The target is a VOC domain-containing protein, and the sequence used here may be just one domain of it. The binder, a nanobody, was modelled on a site where short helical stretches and loops meet the edge of a set of strands.

Target sequence: MEQSIQAWLNVKSSRKALEFYKQAFSAIETYCLDMGDDGVVAKLSVVGAEFWIGEESPDHKNFSPESLGGATTRMVLITDSPEKLFDRALKAGASQIFPVSTAHGWKLGRVVDPFGHHWEIGHPVEN

Starting nanobody: EVQLVESGGGVVQPGGSLRLSCVASRIDYKLDLVAWYRQTPGNQRDWLATINKLDWINYADSVKGRFTVSRDNAKNTVYLQMNSLRPEDTALYYCRDLAFQYWGQGTLVTVSS

Backbone model:
């Protein structure tokens, strides 16, 4: 069994988030449990990289960026086509933090999604 | 450096209405992902609503139906329209830019007879 680490992103509206990630990143839904009024629990795959989404649960101290007024982490999406994926994210509803550019050994741009999670989209570069 | 400025707070009777405004301190900064919060003394901030430039909108259950968030892109302003106000809505109200994690200074709303 291979080891992995997978992020779980808490959001205020997990159904809207599921639709957003499918549009923005061409995410494939590999697991989904319908929780009725409590939204969904879903696992998403973006070119084989997996992460989870779910409605926040403050009683268990699982807070969304909206509830906190910010996020404690950011996602780094490694891709060979950062401009294409960055532009798709913006069209789907993400907001630009900075455009794709090259600096400090990385070709990278940053967006924030409508649920307050930050995404850096890019790859390392070689001289 | 960008700061957010809230305005439109004041004293209002129960059942009344107020409209709060949120603007950026720099004219060249365009508001995008903005959320509204409120805080009573000695308590944590409560999230109320979120809006971005493409009208992704979400509301807390406690205010859904009474509060409306909106934006005017020509004025670079985000609004919170508060209707049917109750004494428990008395709080300091903040807007926050979730793209750059900026807090506003807050505007006080008091609902009392």

Numbering runs sequentially along each chain rather than by an antibody scheme, and all mutations are in the nanobody. Every structure and outcome here was computed, with nothing measured in the laboratory.

At the start, the nanobody's Y37, W47 and T50 gathered around the target's E66. Its L33 and W56 lay against the target's P114, while CDR3 reached the target's G69 and I97. Each mutant was built on, and compared with, the best design so far, called the incumbent.

## Mutant 1: Q101→G

Q101→G in CDR3 was computed to be favorable. The glutamine had only grazed the target's G69, G70 and A71, and glycine made no lasting contact. Elsewhere, the nanobody's W56 gained a hydrogen bond to the backbone of the target's A92. Dropping a poorly engaged side chain may have let the binder settle better. This mutant became the incumbent.

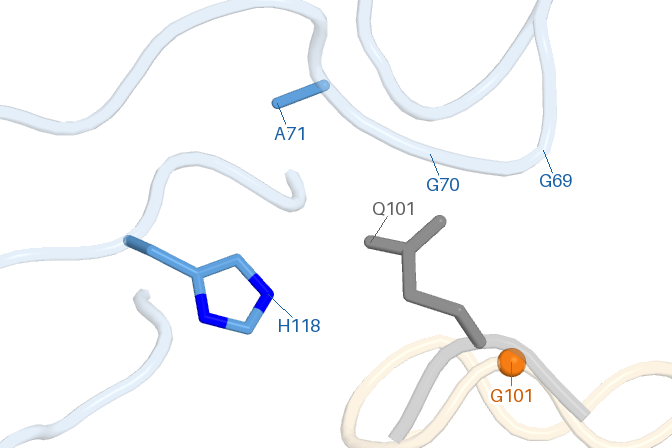
Q101→G near the target's G69, G70 and A71, with the old side chain gray, the new one orange and target residues blue. Dashes in these pictures mark polar contacts in a single prediction; the discussion ignores those that don't recur across predictions.

## Mutant 2: A99→P

With A99→P in CDR3, predicted affinity decreased. Alanine had lightly touched the target's I97, V112 and H118, whereas proline packed against V112. That firmer contact does not explain the loss. Alanine was kept.

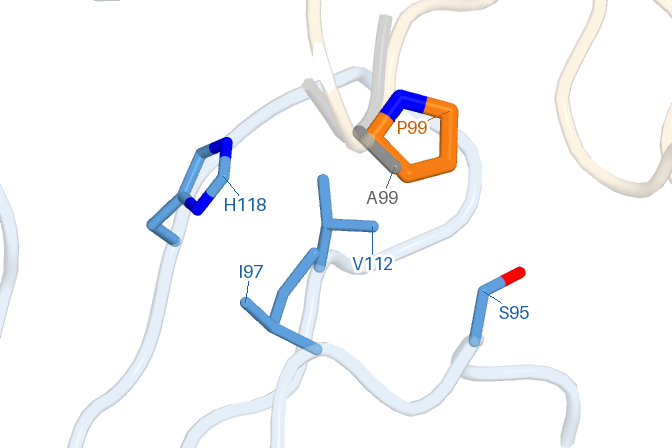
A99→P with the target's S95, I97, V112 and H118.

## Mutant 3: T50→K, L98→I and F100→M

Combining T50→K, L98→I and F100→M made predicted affinity much lower, and the complex could not be modelled reliably. In CDR2, T50 had hydrogen-bonded to the target's E66, while L98 and F100 in CDR3 had rested on the target's G69 and I97. Lysine might seem a natural partner for glutamate, but it is far longer than threonine. No single mutation could be blamed.

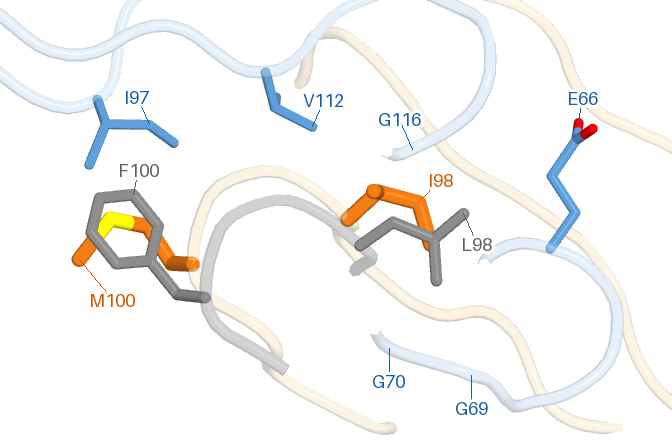
L98→I and F100→M near the target's G69 and I97.

## Mutant 4: L98→Y

L98→Y was computed to be strongly unfavorable, leaving the binding mode uncertain. Leucine had packed against the target's G69. Glycine lets a partner come close to the backbone, and a bulky tyrosine ring probably did not fit that space.

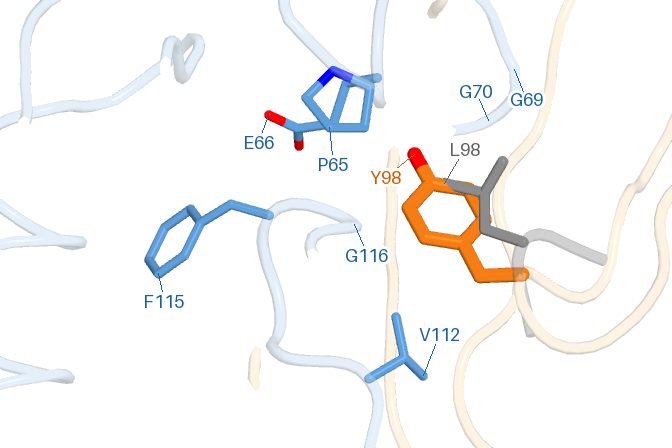
L98→Y near the target's E66, G69 and G70.

## Mutant 5: L33→M and A99→T

Predicted affinity increased with L33→M and A99→T. In CDR1, leucine had covered the target's V112 and P114; methionine reached P114 and G116, while the new threonine took over V112. The nanobody's Y37, W47 and T50 gained contacts along the target's E66 to G69, although D32, N52 and W56 each lost one. The two side chains may have shared this mostly nonpolar patch better, and both were carried forward.

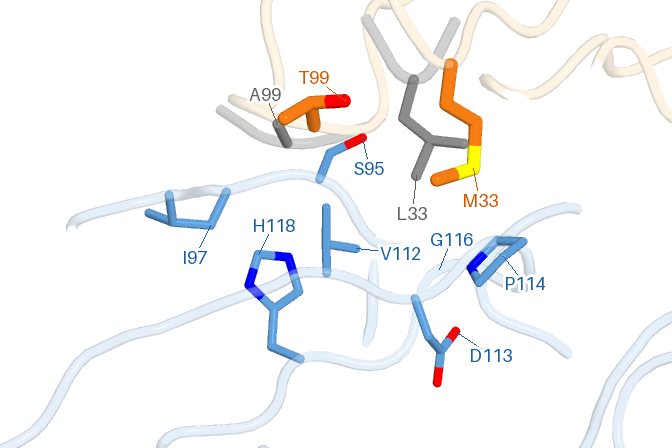
L33→M and A99→T with the target's V112, P114 and G116.

## Mutant 6: K53→Y

K53→Y in CDR2 sharply decreased predicted affinity, and no dependable structure of the complex emerged. Lysine had hydrogen-bonded to the backbone of the target's A94. A rigid ring may have been unable to follow the path of that slender, flexible side chain.

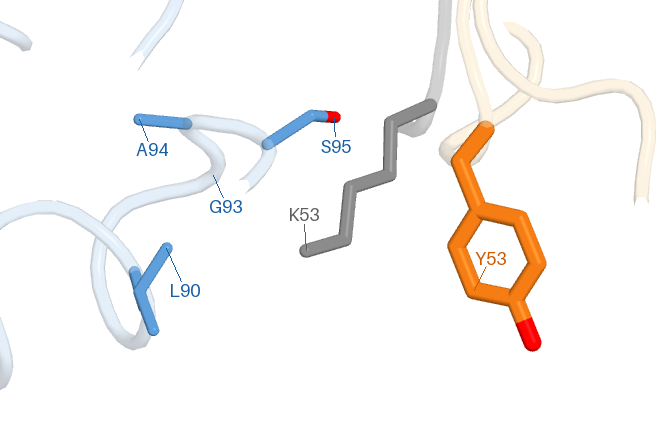
K53→Y, overlaid on the earlier design's pose, near the target's G93, A94 and S95.

## Mutant 7: R96→A

For R96→A in CDR3, predicted affinity was higher. Arginine had packed on the target's G69 and hydrogen-bonded to its backbone, and alanine did neither. However, the nanobody's M33 now reached the target's E66 and F115, and its R45 bonded to the backbone of the target's L68, while its L98 lost touch with E66. The long arginine may have obstructed a better overall fit. This mutant replaced the incumbent.

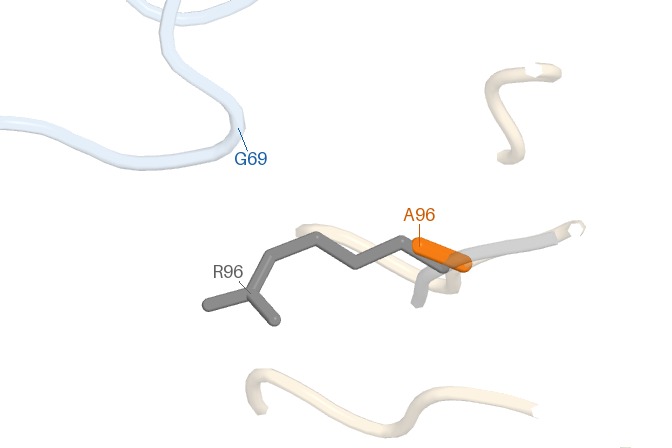
R96→A beside the target's G69.

## Mutant 8: T50→F and L54→I

The CDR2 pair T50→F and L54→I was computed to be highly unfavorable, with no trustworthy placement of the binder. T50 had packed on and hydrogen-bonded to the target's E66, and L54 had lain against the target's G93 and P114. Phenylalanine has no hydroxyl to offer, and isoleucine branches closer to the backbone than leucine, so either could have done the damage.

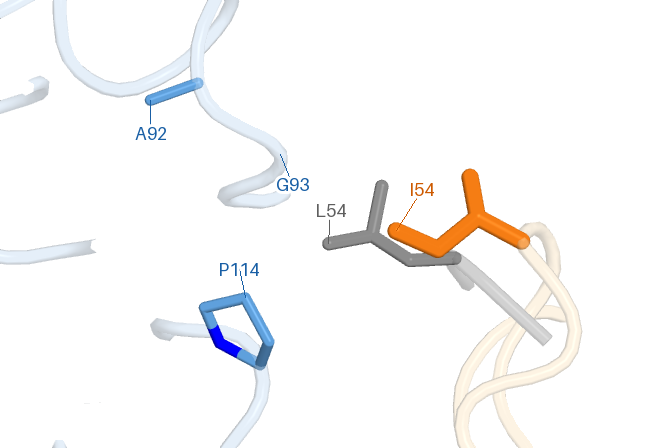
L54→I, overlaid on the earlier design's pose, near the target's A92, G93 and P114.

## Mutant 9: L54→F

Predicted affinity was far lower with L54→F, and the model could not settle on a complex. Phenylalanine is hydrophobic like leucine, so the surface at the target's G93 and P114 probably required a particular size and shape as well.

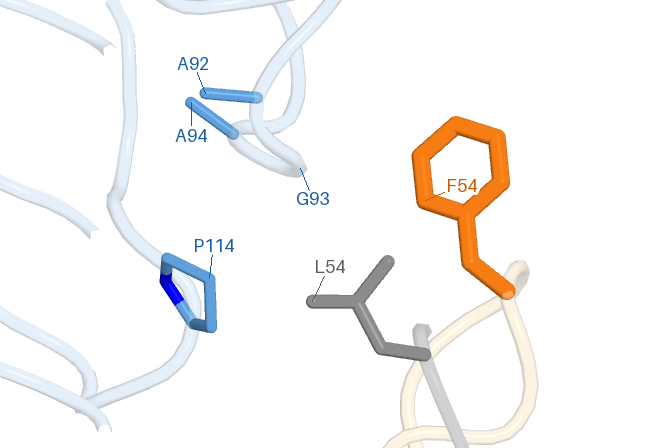
L54→F near the target's A92, G93, A94 and P114.

## Mutant 10: K30→R, T99→P and F100→Y

Together, K30→R, T99→P and F100→Y increased predicted affinity. Position 30 in CDR1 made no persistent contact before or after, and tyrosine packed on the target's I97 as phenylalanine had. Proline kept threonine's contact with the target's V112 and added S95. Proline had been unfavorable in mutant 2, so either its effect depended on the background or its companions supplied the gain. All three entered the incumbent.

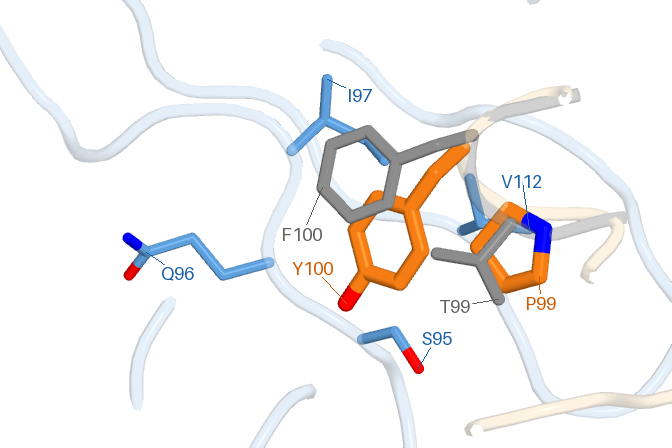
T99→P and F100→Y with the target's S95, I97 and V112.

## Mutant 11: M33→L and P99→A

Restoring two starting residues, M33→L and P99→A, decreased predicted affinity. Methionine had spanned the target's E66, P114, F115 and G116, but leucine held only P114. Alanine traded proline's packing on the target's S95 and V112 for glancing contacts. A new hydrogen bond from the nanobody's K53 to the target's S95 apparently did not make up for the thinner packing.

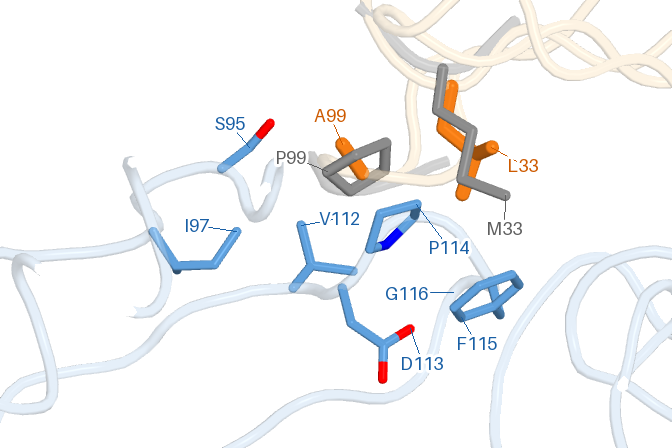
M33→L and P99→A with the target's S95, V112 and P114.

## Mutant 12: M33→Y

M33→Y was computed to be very unfavorable and gave no credible binding mode. Methionine's unbranched chain could bend between the target's E66 and its P114 to G116 segment. A broad, stiff tyrosine probably could not.

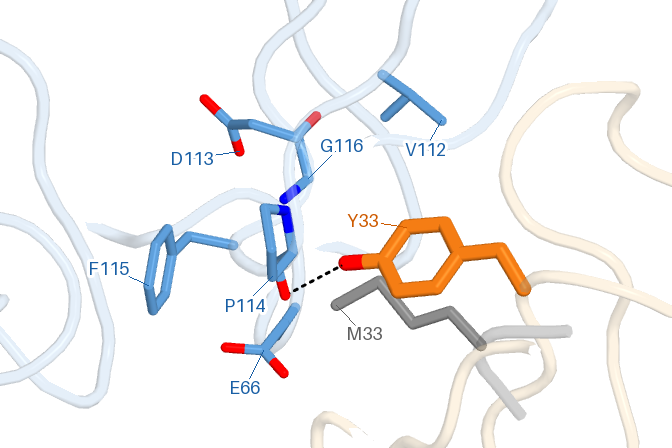
M33→Y near the target's E66, P114, F115 and G116.

## Mutant 13: M33→L

With M33→L alone, predicted affinity was lower. Leucine lost the target's E66 and merely brushed P114, F115 and G116, although the nanobody's K53 gained contacts with the target's G93 and S95. This isolated a benefit of methionine in the incumbent, plausibly from its longer reach.

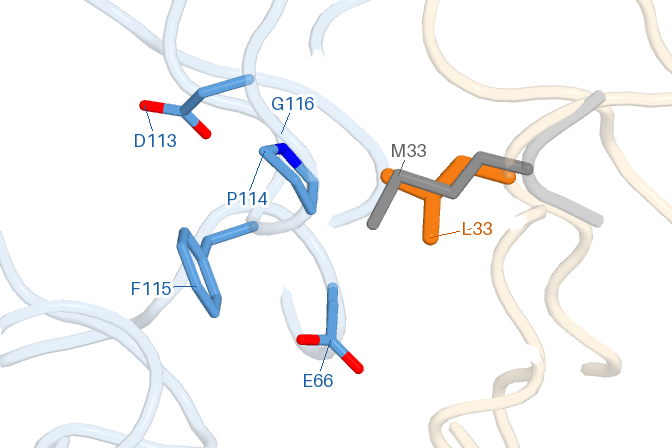
M33→L with the target's E66, P114, F115 and G116.

## Mutant 14: N52→K, L54→M and N58→D

Predicted affinity decreased steeply with N52→K, L54→M and N58→D, all in CDR2. Lysine kept asparagine's hydrogen bond to the backbone of the target's P114 and added a salt bridge to E66. Aspartate formed another with the target's K16, but gave up N58's packing on the target's K12 and hydrogen bonds to S13 and E66. It also placed a negative charge near that glutamate.

The new M54 only skimmed the target, and the nanobody's M33, Y37 and R45 each lost a contact, while L98 and Y100 each gained one. Repulsion and looser packing may have outweighed the salt bridges.

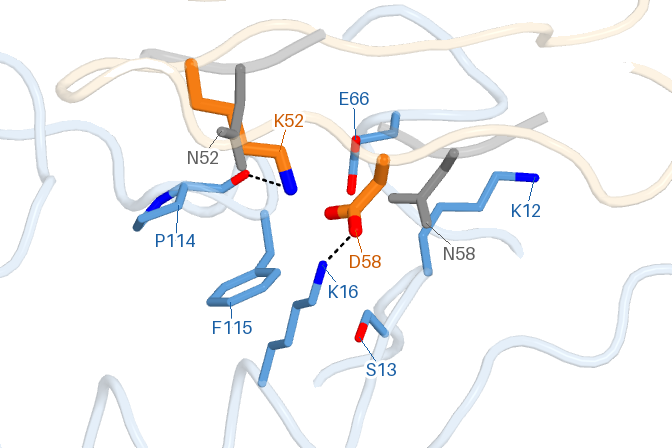
N52→K and N58→D with the target's K16, E66 and P114.

## Mutant 15: L54→G

L54→G left predicted affinity much lower and the binder's position unresolved. Glycine had no side chain to lay against the target's G93 and P114, and may also have loosened CDR2. Removing bulk here was no more helpful than adding it.

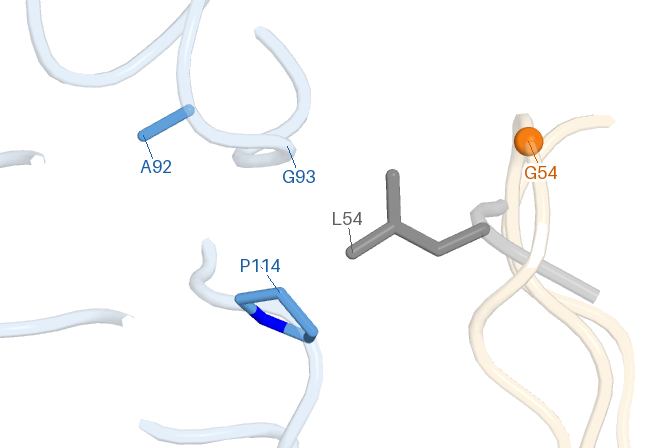
L54→G near the target's A92, G93 and P114.

## Mutant 16: T50→I, W56→Y and Y100→R

The combination of T50→I, W56→Y and Y100→R was computed to be strongly unfavorable, with no reliable complex. It removed the hydroxyl that bonded to the target's E66, shrank the CDR2 ring covering the target's K16, P114 and F115, and put a charge where an aromatic ring had met the target's I97. Any of these could have contributed.

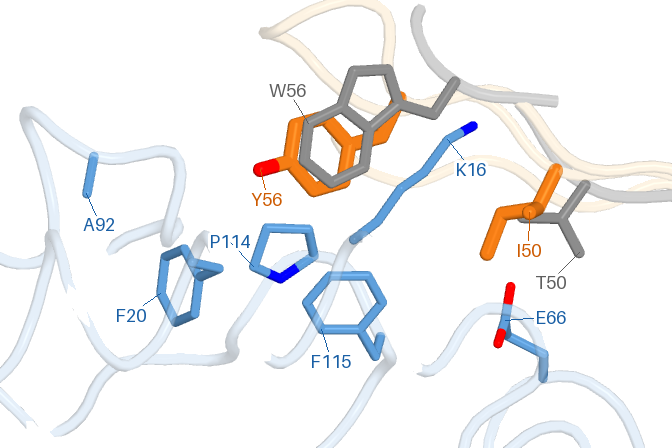
T50→I and W56→Y near the target's K16, E66, P114 and F115.

## Mutant 17: M33→F

With M33→F, predicted affinity decreased greatly. Phenylalanine packed on the same target residues as methionine: E66, P114, F115 and G116. The nanobody's Y100 gained a hydrogen bond to the backbone of the target's I97, and its W103 lost contact with the target's G69. These small shifts do not account for so large a loss, though tyrosine's result also suggested that rings fit poorly here.

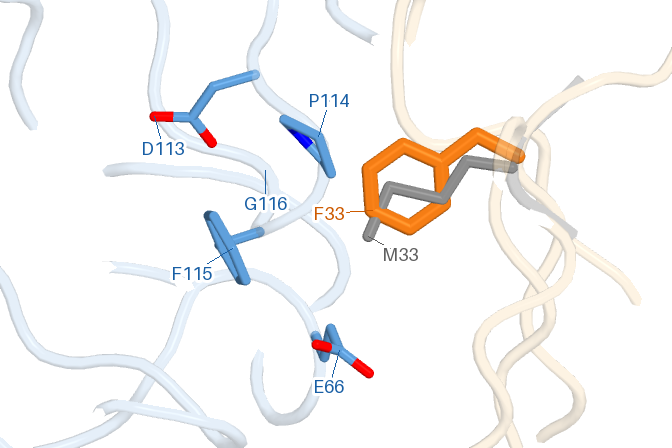
M33→F with the target's E66, P114, F115 and G116.

## Mutant 18: T50→L, L54→P and P99→I

Predicted affinity was far lower for T50→L, L54→P and P99→I, and the complex could not be placed with confidence. Leucine could not replace threonine's hydrogen bond to the target's E66. The other two mutations altered side chains that had packed on the target's G93 and P114, and on its S95 and V112. Their separate effects remained unknown.

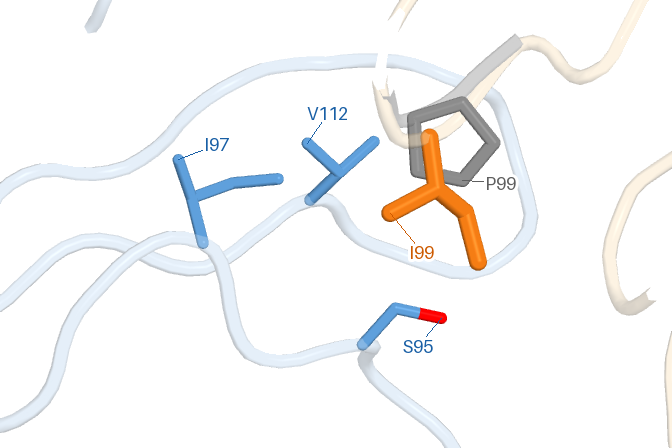
P99→I, overlaid on the earlier design's pose, near the target's S95, I97 and V112.

## Mutant 19: L54→V

L54→V was computed to be unfavorable. Valine still packed on the target's G93 but no longer reached P114. The loss was milder than with glycine or phenylalanine, consistent with a site that prefers an aliphatic side chain of leucine's length.

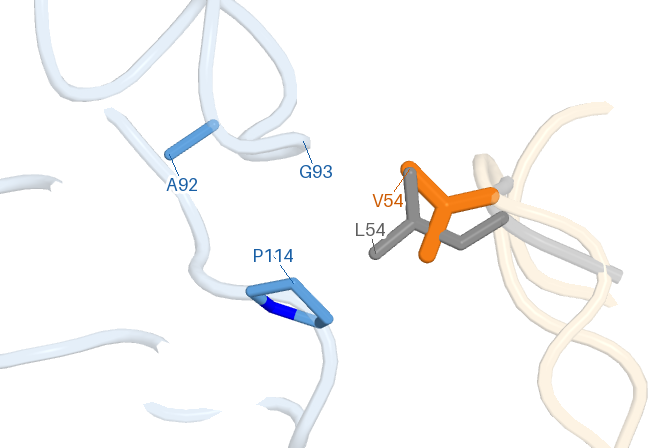
L54→V with the target's A92, G93 and P114.

## The resulting design

Mutant 10 was the best design overall, with a confidently modelled interface and much higher predicted affinity than the start. It carried K30→R, L33→M, R96→A, A99→P, F100→Y and Q101→G.

Final nanobody: EVQLVESGGGVVQPGGSLRLSCVASRIDYRLDMVAWYRQTPGNQRDWLATINKLDWINYADSVKGRFTVSRDNAKNTVYLQMNSLRPEDTALYYCADLPYGYWGQGTLVTVSS

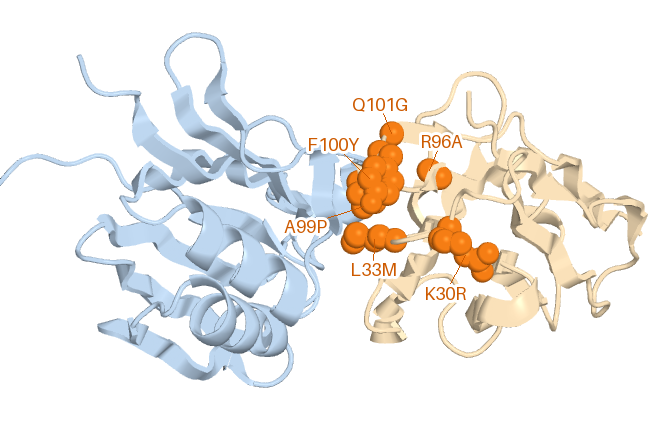
The final complex, with the target pale blue, the nanobody pale orange and side chains that differ from the start as orange spheres.

The predictions favored closely fitted nonpolar side chains around the target's P114. At binder position 33, flexible methionine did better than leucine and far better than phenylalanine or tyrosine. At position 54, leucine bridged the target's G93 and P114, and both larger and smaller replacements fared worse. The binder's W56 covered the neighboring K16 and F115 of the target.

Around the target's E66, the favored design used neutral hydrogen-bonding partners at binder positions 37, 50 and 58, with W47 packing alongside. Every mutant that replaced T50 did badly, as did the one that added charges at 52 and 58, although all carried other mutations. Near the target's A94, lysine was preferred to tyrosine at binder position 53.

In CDR3, the predictions favored alanine at 96, glycine at 101 and leucine rather than tyrosine at 98, suggesting that bulk is best avoided near the target's G69. An aromatic ring at 100 lay on the target's I97 in every incumbent, while proline at 99, against the target's S95 and V112, was supported only in combination with other mutations.